# A helical minibinder on a JAB domain protein

The surface in question belongs to a JAB domain-containing protein from Geobacteraceae. It is formed by two helical stretches and the loops that follow them, and it mixes nonpolar side chains with charged ones. The binder is a helical miniprotein of 89 residues.

Target sequence: MSGGIKEWPRDERPREKMLRQGAAGLTDAELLALIVRSGDPATGQSAIDLGRTLIGHFGSNLRELGSADLTEITAIKGMGLAKAAGVKAAFTLASRFQARKLESFDRFTSPRQVFDYFHHEFRDSRKEYFLALLLDGKNRIIRRVQISEGSLNQSIVHPREVFSPAVKESAAALILVHNHPTGDPAPSTEDVAVTRRLREAGDIMGIRVLDHIVIGDGEYVSFVERGLL

Starting binder: DEIEELLDFIIDMMDLILERYRQSPDADARRFLLSRLRNIASGIRDYLRDERDRDRDSDDGSSSSRRRRRRRRLEKAYDDLESRLEALE

Predicted complex (target, then binder):
């Protein structure tokens, strides 16, 4: 009921709060209210009420909300396709922004740097990706190469798939990177076996495997830091 | 087995580097590719040394026969590589 009836106090409305306090002053529910724009007339829920419902449905976990399908979001009462698409678009843009924030990722300096570069890209992924960062003789990143998508095993991540691009790009060294969609970065026995095989190939090729970094939810494991490499 | 796949991989990579060497018009690029081939030669040599040490420590008839075949393949690859390197010089 707009126009004719007393609305929410101006200081409590997300748009007014944003103007007064900036975007950082808003709660997650208030930010989601701005994205969905309106409530659900059928239930009388406000946009903020829908925002709280979205967060609550996914266990108050923005990572779970961000990884949800459109089907999962539209199953929530009051969430039509337009609202669900808006929510999904917002999380997609946030992921892309974090990736661009690391555009000057041109030289390997630490496992933490690699984690900071990739974790937002992988945070909402339900698939396992395996990549190689190709490095020159001064640890400058030549490029990244996606080696596989899906479950890792020795027959899928073959030394040829890693080292052919490395030879073609004249790489001196490389860093292996992959994510665990479960959020737990602890290496599996398959991860260890693949890494050992690639290290052996690299030692012969004169292209050292400097580290293998497994990315989870907010944390990582470095094979070097764990003494696994 | 996994060692045979590694051997096939090494041979494929040697051939790839040699082809790029022949196609390269730039002296610096050729020098880089040549040093890459020399690194591979050193890697094979080091691997062959480690295989001999393993054979001495755990001499088993069946295992020893398989390791001898692998060693011969690597020795042949090494000899081929050295011969090709001499031809390029």
């Amino acid at each position: 009921m707009s126009g004719g009836i007393k609305e929410w106090p101006r200081d409590e409305r997300p748009r007014e709060k944003m103007l007064r306090q900036g975007a950082a002053g808003l709660t997650d529910a208030e930010l989601l209210a701005l994205i969905v724009r309106s409530g659900d007339p059928a239930t009388g829920q406000s946009a903020i009420d829908l925002g709280r419902t979205l967060i609550g449905h996914f266990g108050s976990n923005l990572r779970e909300l961000g990884s949800a399908d459109l089907t999962e979001i539209t199953a929530i009462k009051g969430m039509g396709l337009a609202k669900a698409a808006g929510v999904k678009a917002a999380f997609t843009l946030a992921s892309r922004f974090q990736a661009r924030k690391l555009e000057s990722f041109d030289r390997f300096t630490s496992p933490r740097q690699v984690f900071d570069y990739f974790h937002h890209e992988f945070r909402d992924s339900r698939k396992e990706y395996f990549l190689a960062l190709l490095l020159d003789g001064k640890n400058r990143i030549i490029r990244r190469v996606q080696i596989s998508e899906g479950s890792l095993n020795q027959s899928i991540v073959h030394p040829r798939e890693v080292f052919s691009p490395a030879v073609k790009e004249s790489a001196a060294a490389l860093i292996l990177v992959h994510n665990h969609p479960t959020g737990d970065p602890a290496p599996s026995t398959e991860d260890v076996a693949v890494t050992r095989r690639l290290r052996e190939a690299g030692d012969i090729m004169g292209i050292r495997v400097l580290d293998h970094i497994v990315i989870g939810d907010g944390e990582y494991v470095s094979f070097v830091e764990r003494g696994l490499l | 087995d996994e060692i045979e796949e590694l051997l096939d991989f090494i041979i494929d990579m040697m051939d790839l580097i040699l082809e790029r060497y022949r196609q390269s018009p730039d002296a610096d690029a050729r020098r880089f590719l040549l040093s890459r081939l020399r690194n591979i030669a050193s890697g094979i040599r080091d691997y062959l040394r480690d295989e001999r040490d393993r054979d001495r420590d755990s001499d088993d008839g069946s295992s020893s026969s398989r390791r001898r075949r692998r060693r011969r393949r690597l020795e042949k690859a090494y000899d081929d590589l050295e011969s090709r390197l001499e031809a390029l010089e």

All structures and outcomes here are computational predictions, not measurements, so experiments might show different effects on binding. Each mutant is made from the best design so far, the incumbent, and is compared with it.

## The binder's helices and the surface around Phe163

The first mutant, M13L, scores below the starting design. The edit replaces a flexible methionine in the binder's first helix with a branched side chain of similar size. Neither design settles into a reliable position on the target, so there are no contacts to explain the drop.

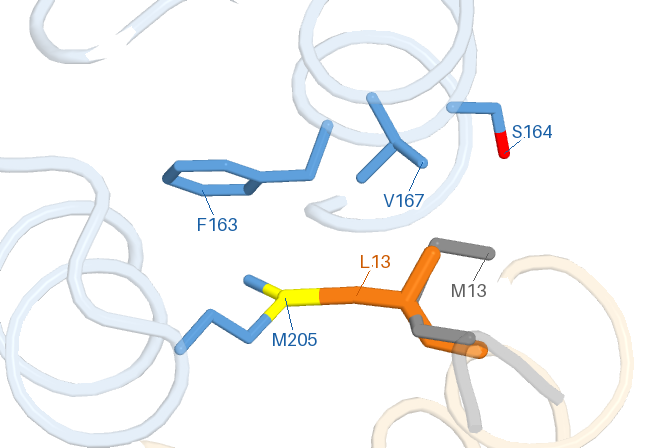
M13L near target Phe163, Ser164, Val167 and Met205, with the old side chain in gray, the new one in orange and target residues in blue. In every panel, a dashed line is a polar contact in that particular model; some don't hold up in repeat predictions, and the text doesn't count them.

L16F makes no appreciable difference. An aromatic ring replaces leucine one turn further along the helix, but the binder's placement remains uncertain, and Leu16 is retained.

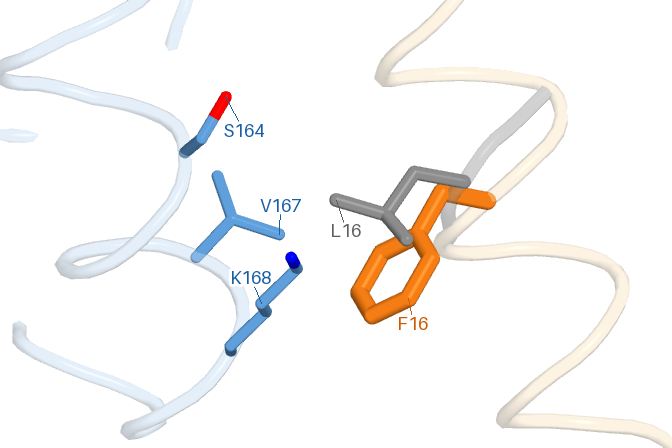
L16F with target Ser164, Val167 and Lys168.

F9R is predicted to be harmful. Exchanging a phenyl ring for a charged arginine removes nonpolar surface from the first helix. That may be the cost, although neither model is dependable enough to show it.

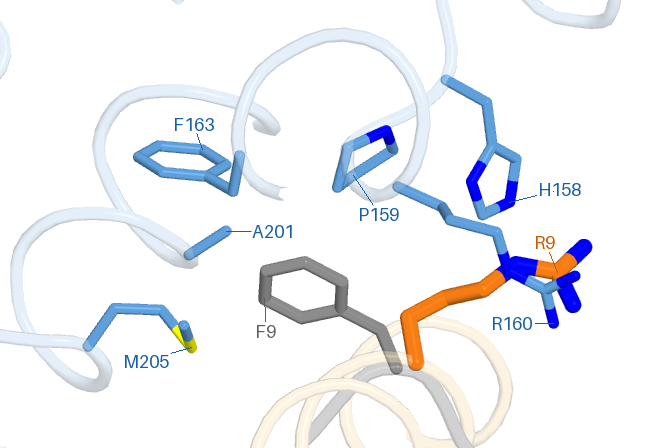
F9R with target Pro159, Arg160, Phe163, Ala201 and Met205.

With E2D the score stays about level. An acidic side chain near the binder's amino terminus loses a methylene group and keeps its charge, and the docking is still unresolved.

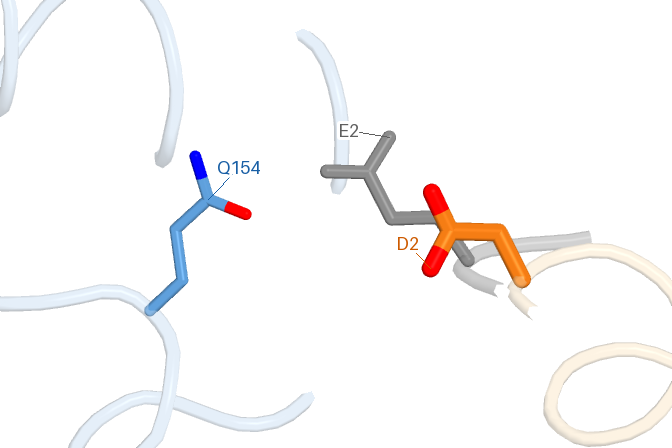
E2D with target Gln154.

N39V is likewise predicted to be harmless. Replacing an amide in the second helix with a small nonpolar group brings no trustworthy binding mode, and the starting design remains the incumbent.

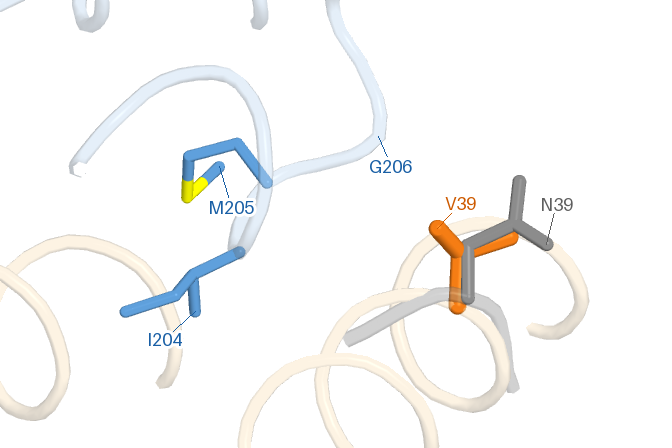
N39V with target Ile204, Met205 and Gly206.

## Around Val167 and Lys168

R20E yields a better predicted binder. Where the Arg20 design has no settled position, the mutant docks with Glu20, in its first helix, just grazing target Lys168. An arginine here would bring positive charge toward the lysine, whereas glutamate complements it. Since the direct contact is faint, relief of repulsion may matter as much as new attraction. This mutant becomes the incumbent.

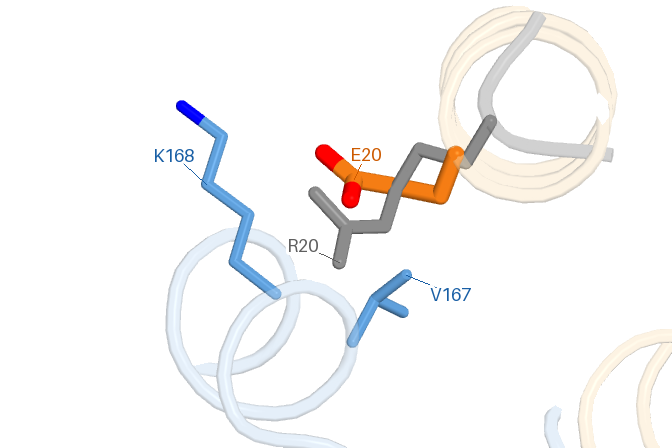
R20E with target Val167 and Lys168.

S65G scores about the same as the incumbent and is not kept. Position 65 lies in the binder's third helix, where neither serine nor glycine makes lasting contact with the target.

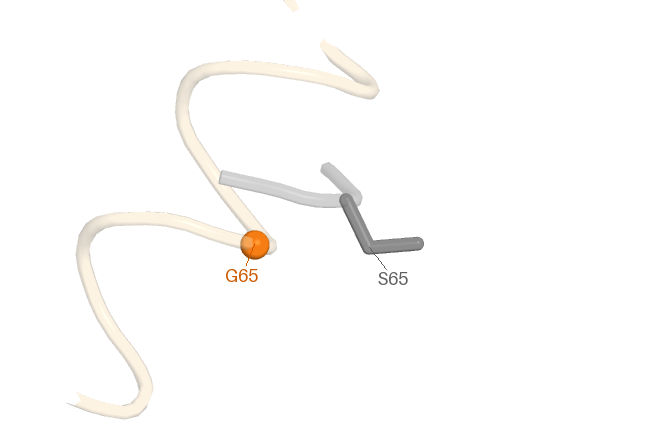
S65G, with no target residue near enough to be drawn.

The I17K mutant falls far below the incumbent. Binder Ile17 rests against target Val167, and with lysine in its place the model can no longer position the binder reliably. The likely reason is that a nonpolar contact is exchanged for a charge, which is costly to bury and lies close to the like charge of target Lys168.

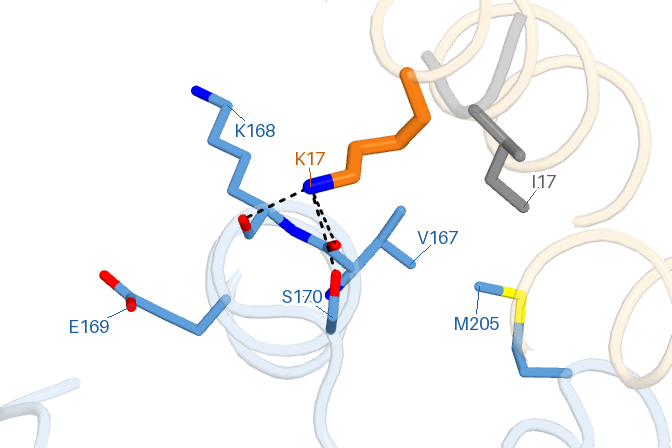
I17K with target Val167, Lys168, Glu169, Ser170 and Met205.

L16F, now made in the presence of Glu20, is predicted to be very helpful. Leucine and phenylalanine both lie against target Ser164, Val167 and Lys168, but the ring offers a broader face, and the neighbors adjust. Binder Glu20 now rests on Lys168, and binder Phe32 gains contact with Val167 and Ala171. In exchange, binder Asp12 loses its salt bridge to Arg160, Met13 leaves Ser164, and Arg36 loses its hydrogen bond to the Ala171 backbone.

Phe16 joins the incumbent. The same edit does nothing for the starting design, which suggests that improved packing counts only once the binder has a defined place on the target.

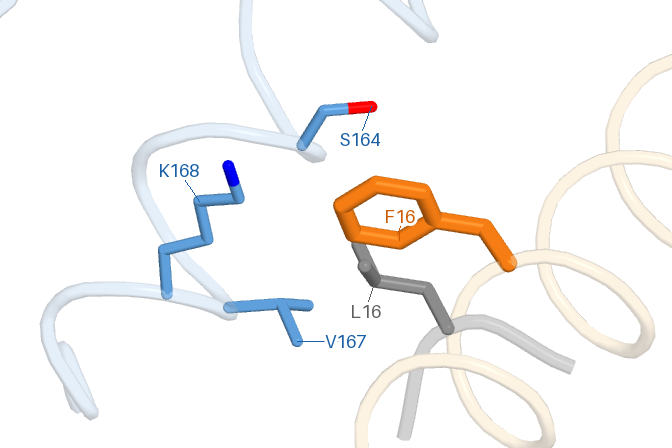
L16F in the Glu20 design, with target Ser164, Val167 and Lys168.

## Along the first helix

E4A is predicted to be harmless, and the incumbent stands. Neither side chain at binder position 4 engages the target steadily. Elsewhere the Asp12 salt bridge to target Arg160 returns, binder Arg36 and Asn39 meet Met205, and Asn39 leaves Gly206. Evidently such contacts can shift without moving the score.

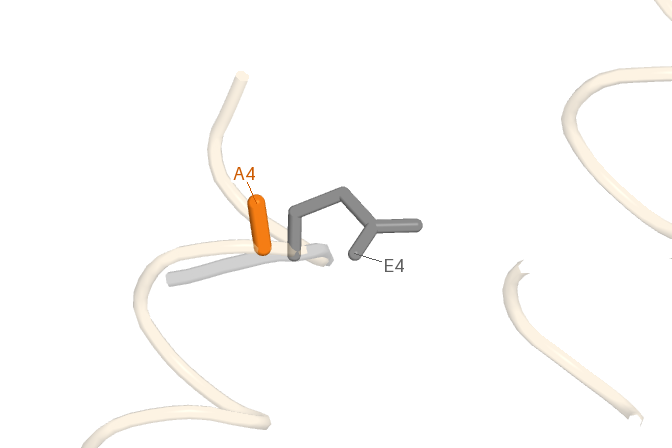
E4A, with no target residue within drawing range.

M13W gives a much poorer predicted binder. Met13 fits against target Arg160, Phe163 and Met205, and with tryptophan the reliable docking is lost. A rigid indole is probably too bulky for a space that an unbranched chain can adapt to. The earlier drop with leucine also suggests that shape matters here as well as hydrophobicity.

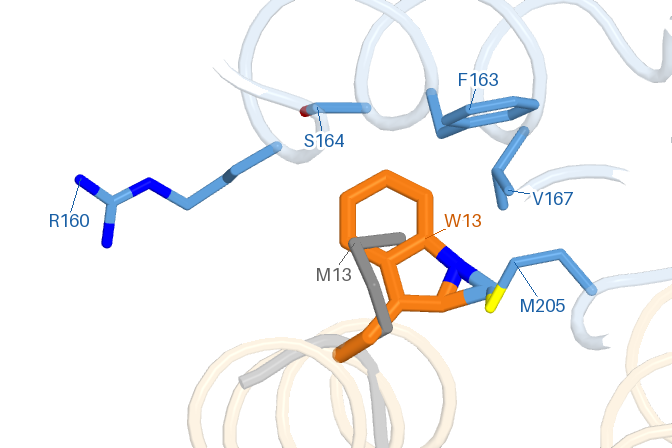
M13W with target Arg160, Phe163, Ser164, Val167 and Met205.

Repeated on this incumbent, E2D again leaves the score essentially unchanged. Glutamate and aspartate both form a salt bridge with target Arg196, so the shorter side chain appears to serve equally well. Glu2 stays.

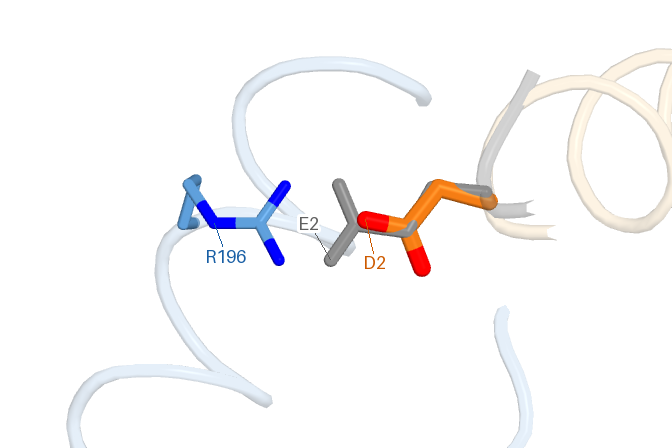
E2D with target Arg196.

## Where both helices meet the target

A mutant combining F16L, F32L, R36Q and N39W scores below the incumbent. Leu16 keeps target Ser164 and Val167 but loses Lys168. In the second helix, Phe32 covers Val167, Ser170 and Ala171, whereas Leu32 only brushes Ser170. Arg36 donates hydrogen bonds to the backbone of Met205 and Gly206 and lies against Ile207, while the shorter Gln36 makes only glancing contacts. Binder Met13 also loses Arg160.

Trp39 keeps the contact with Gly206 and adds hydrogen bonds to the backbone of target Asp203 and Ile204. The losses seem to outweigh that gain, but the effect of each edit cannot be separated.

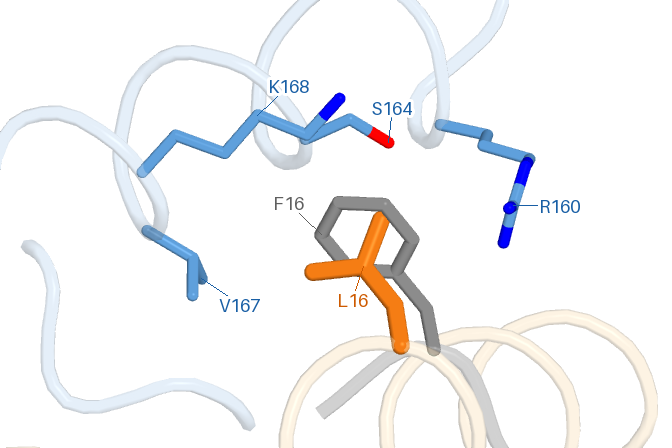
F16L, one edit of this mutant, with target Arg160, Ser164, Val167 and Lys168.

F16I alone is predicted to be very harmful. In place of the ring's packing on target Ser164, Val167 and Lys168, isoleucine barely reaches Arg160, Ser164 and Lys168. Binder Phe32 also comes away from Val167 and Ala171, and Arg36 trades its hydrogen bond to the Met205 backbone for one to Ala171. All the side chains tried at position 16 are nonpolar, so the differences probably lie in reach and shape. Isoleucine, branched close to the backbone, seems unable to fill the space or support its neighbors.

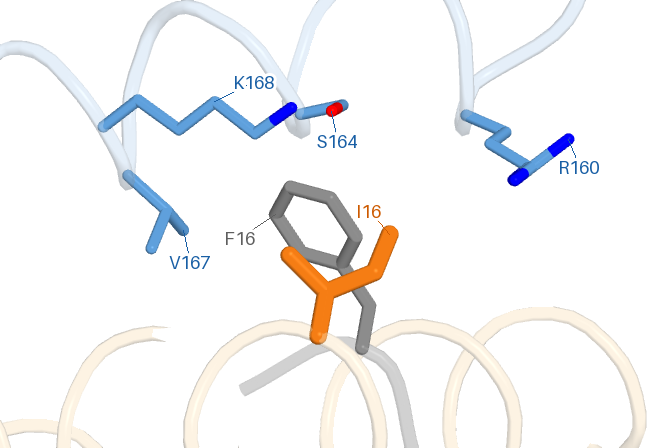
F16I with target Arg160, Ser164, Val167 and Lys168.

F32Y scores above the incumbent and replaces it. Tyrosine preserves the ring's contacts with target Val167, Ser170 and Ala171 and adds a hydrogen bond to the Ala171 backbone. Loops often leave backbone groups free to pair, so a hydroxyl plausibly earns its place here at no cost in packing. Nearby, binder Asn39 gains contact with Met205, and Arg36 gives up its hydrogen bond to Gly206.

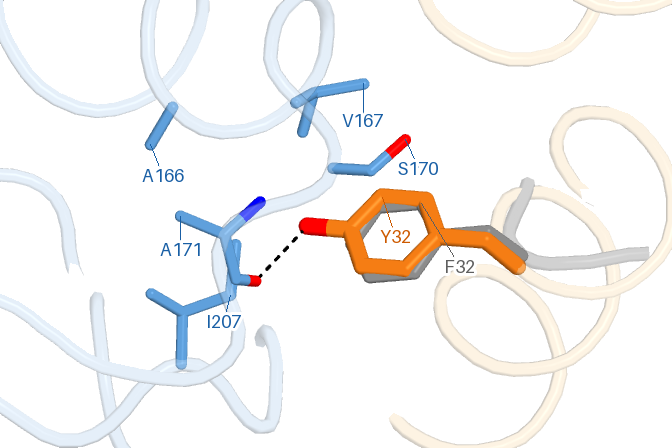
F32Y with target Ala166, Val167, Ser170, Ala171 and Ile207.

Together, F9M, M13G, Y32F and L33K make a far poorer predicted binder, which also shifts on the target. Met9 still meets Phe9's partners, target Pro159, Arg160, Phe163, Ala201 and Met205. Gly13 gives up methionine's packing and only skims Val167 and Met205. Phe32 lacks the hydrogen bond to Ala171 and holds only Ser170, and Lys33 loses leucine's faint contact with Val167.

In the new position, salt bridges from binder Glu2 to Arg196 and Glu5 to Arg197 give way to other contacts, and Phe16 leaves Ser164. Glycine, which leaves a gap and tends to destabilize helices, is a reasonable suspect, but it is not tested alone.

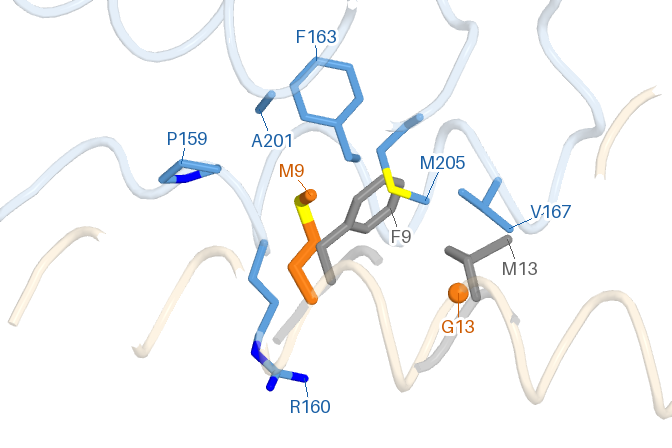
F9M and M13G, with the old binder laid onto the new pose, beside target Pro159, Arg160, Phe163, Val167, Ala201 and Met205.

## The second helix and the loop beyond it

The combination of A29R, G43A, D46R and Y47L is predicted to be helpful. None of the original residues, all in the second helix, holds steady contact with the target. Arg29 now reaches across to hydrogen-bond with the Val167 backbone and with Ser170, while lying against Lys168. Ala43 sets its methyl group on Ile204 and should also favor the helix more than glycine does. Arg46 just reaches Asp203, an opposite charge, and Leu47 stays out of the interface.

Binder Glu2 loses its salt bridge to Arg196, Ile17 leaves Val167, and Glu20 no longer packs against Lys168, although their charges pair. Arg29 and Ala43 offer the clearest explanations for the gain, but neither is isolated. All four edits enter the incumbent.

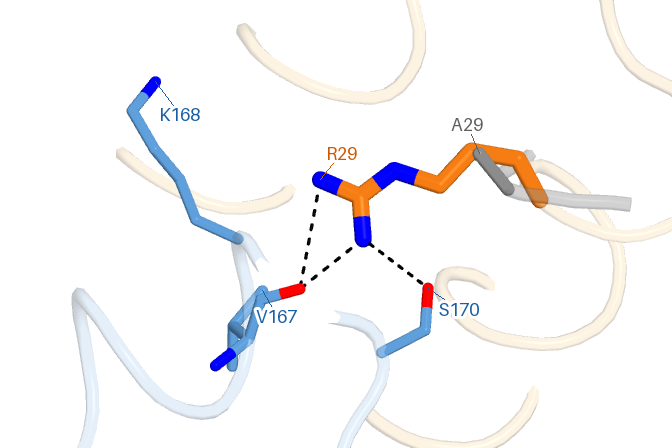
A29R, one edit of this mutant, with target Val167, Lys168 and Ser170.

D60A scores on a par with the incumbent and is not adopted. The position lies in a binder loop and has no steady target contact with either side chain. A backbone hydrogen bond between binder Ile40 and target Ile204 disappears without evident cost.

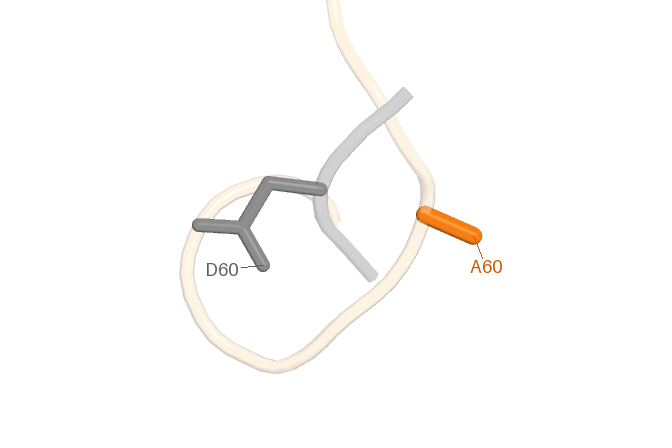
D60A, with the old binder laid onto the new pose and no target residue close enough to be drawn.

## The interface as a whole

The best design carries L16F, R20E, A29R, F32Y, G43A, D46R and Y47L. It scores far above the starting design, and its interface is predicted with confidence.

Final binder: DEIEELLDFIIDMMDFILEEYRQSPDADRRRYLLSRLRNIASAIRRLLRDERDRDRDSDDGSSSSRRRRRRRRLEKAYDDLESRLEALE

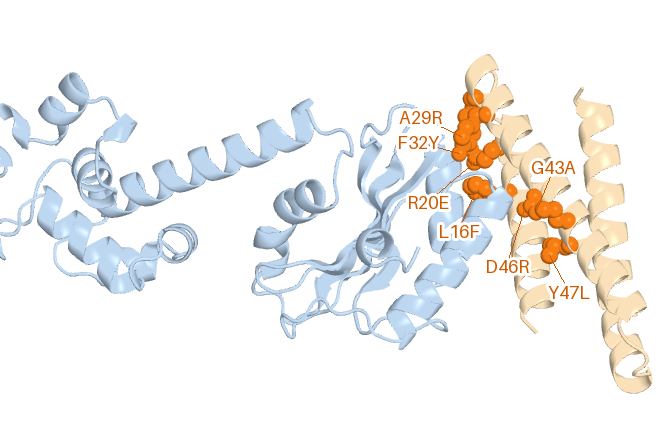
The whole final complex, with the target in pale blue, the binder in pale orange and side chains that differ from the start as orange spheres.

The predictions favor a binder that covers target Phe163, Val167, Ile204 and Met205 with well-fitted nonpolar side chains. On the first helix, Phe9 spans the surface from Pro159 to Met205, flexible Met13 fits against Phe163 and Met205, and aromatic Phe16 covers Ser164 and Val167. Leu6 and Ile10 meet Ile204, as does Ala43 from the second helix, while Ile40 lies against Met205.

Around this center, the models favor polar groups matched to their partners. Acidic Glu20 pairs with target Lys168, and Glu5 with Arg197. Tyr32 supplies both a ring and a hydrogen bond to the Ala171 backbone. Long donors at Arg29 and Arg36 reach the backbone of Val167 and Met205, although their individual worth is untested.

The edits to avoid, by these predictions, are positive charges at binder positions 9, 17 and 20, tryptophan or leucine at 13, and smaller aliphatic side chains at 16, particularly isoleucine. The edits tried at positions 2, 4, 60 and 65, at the margin of the interface or away from it, make little difference.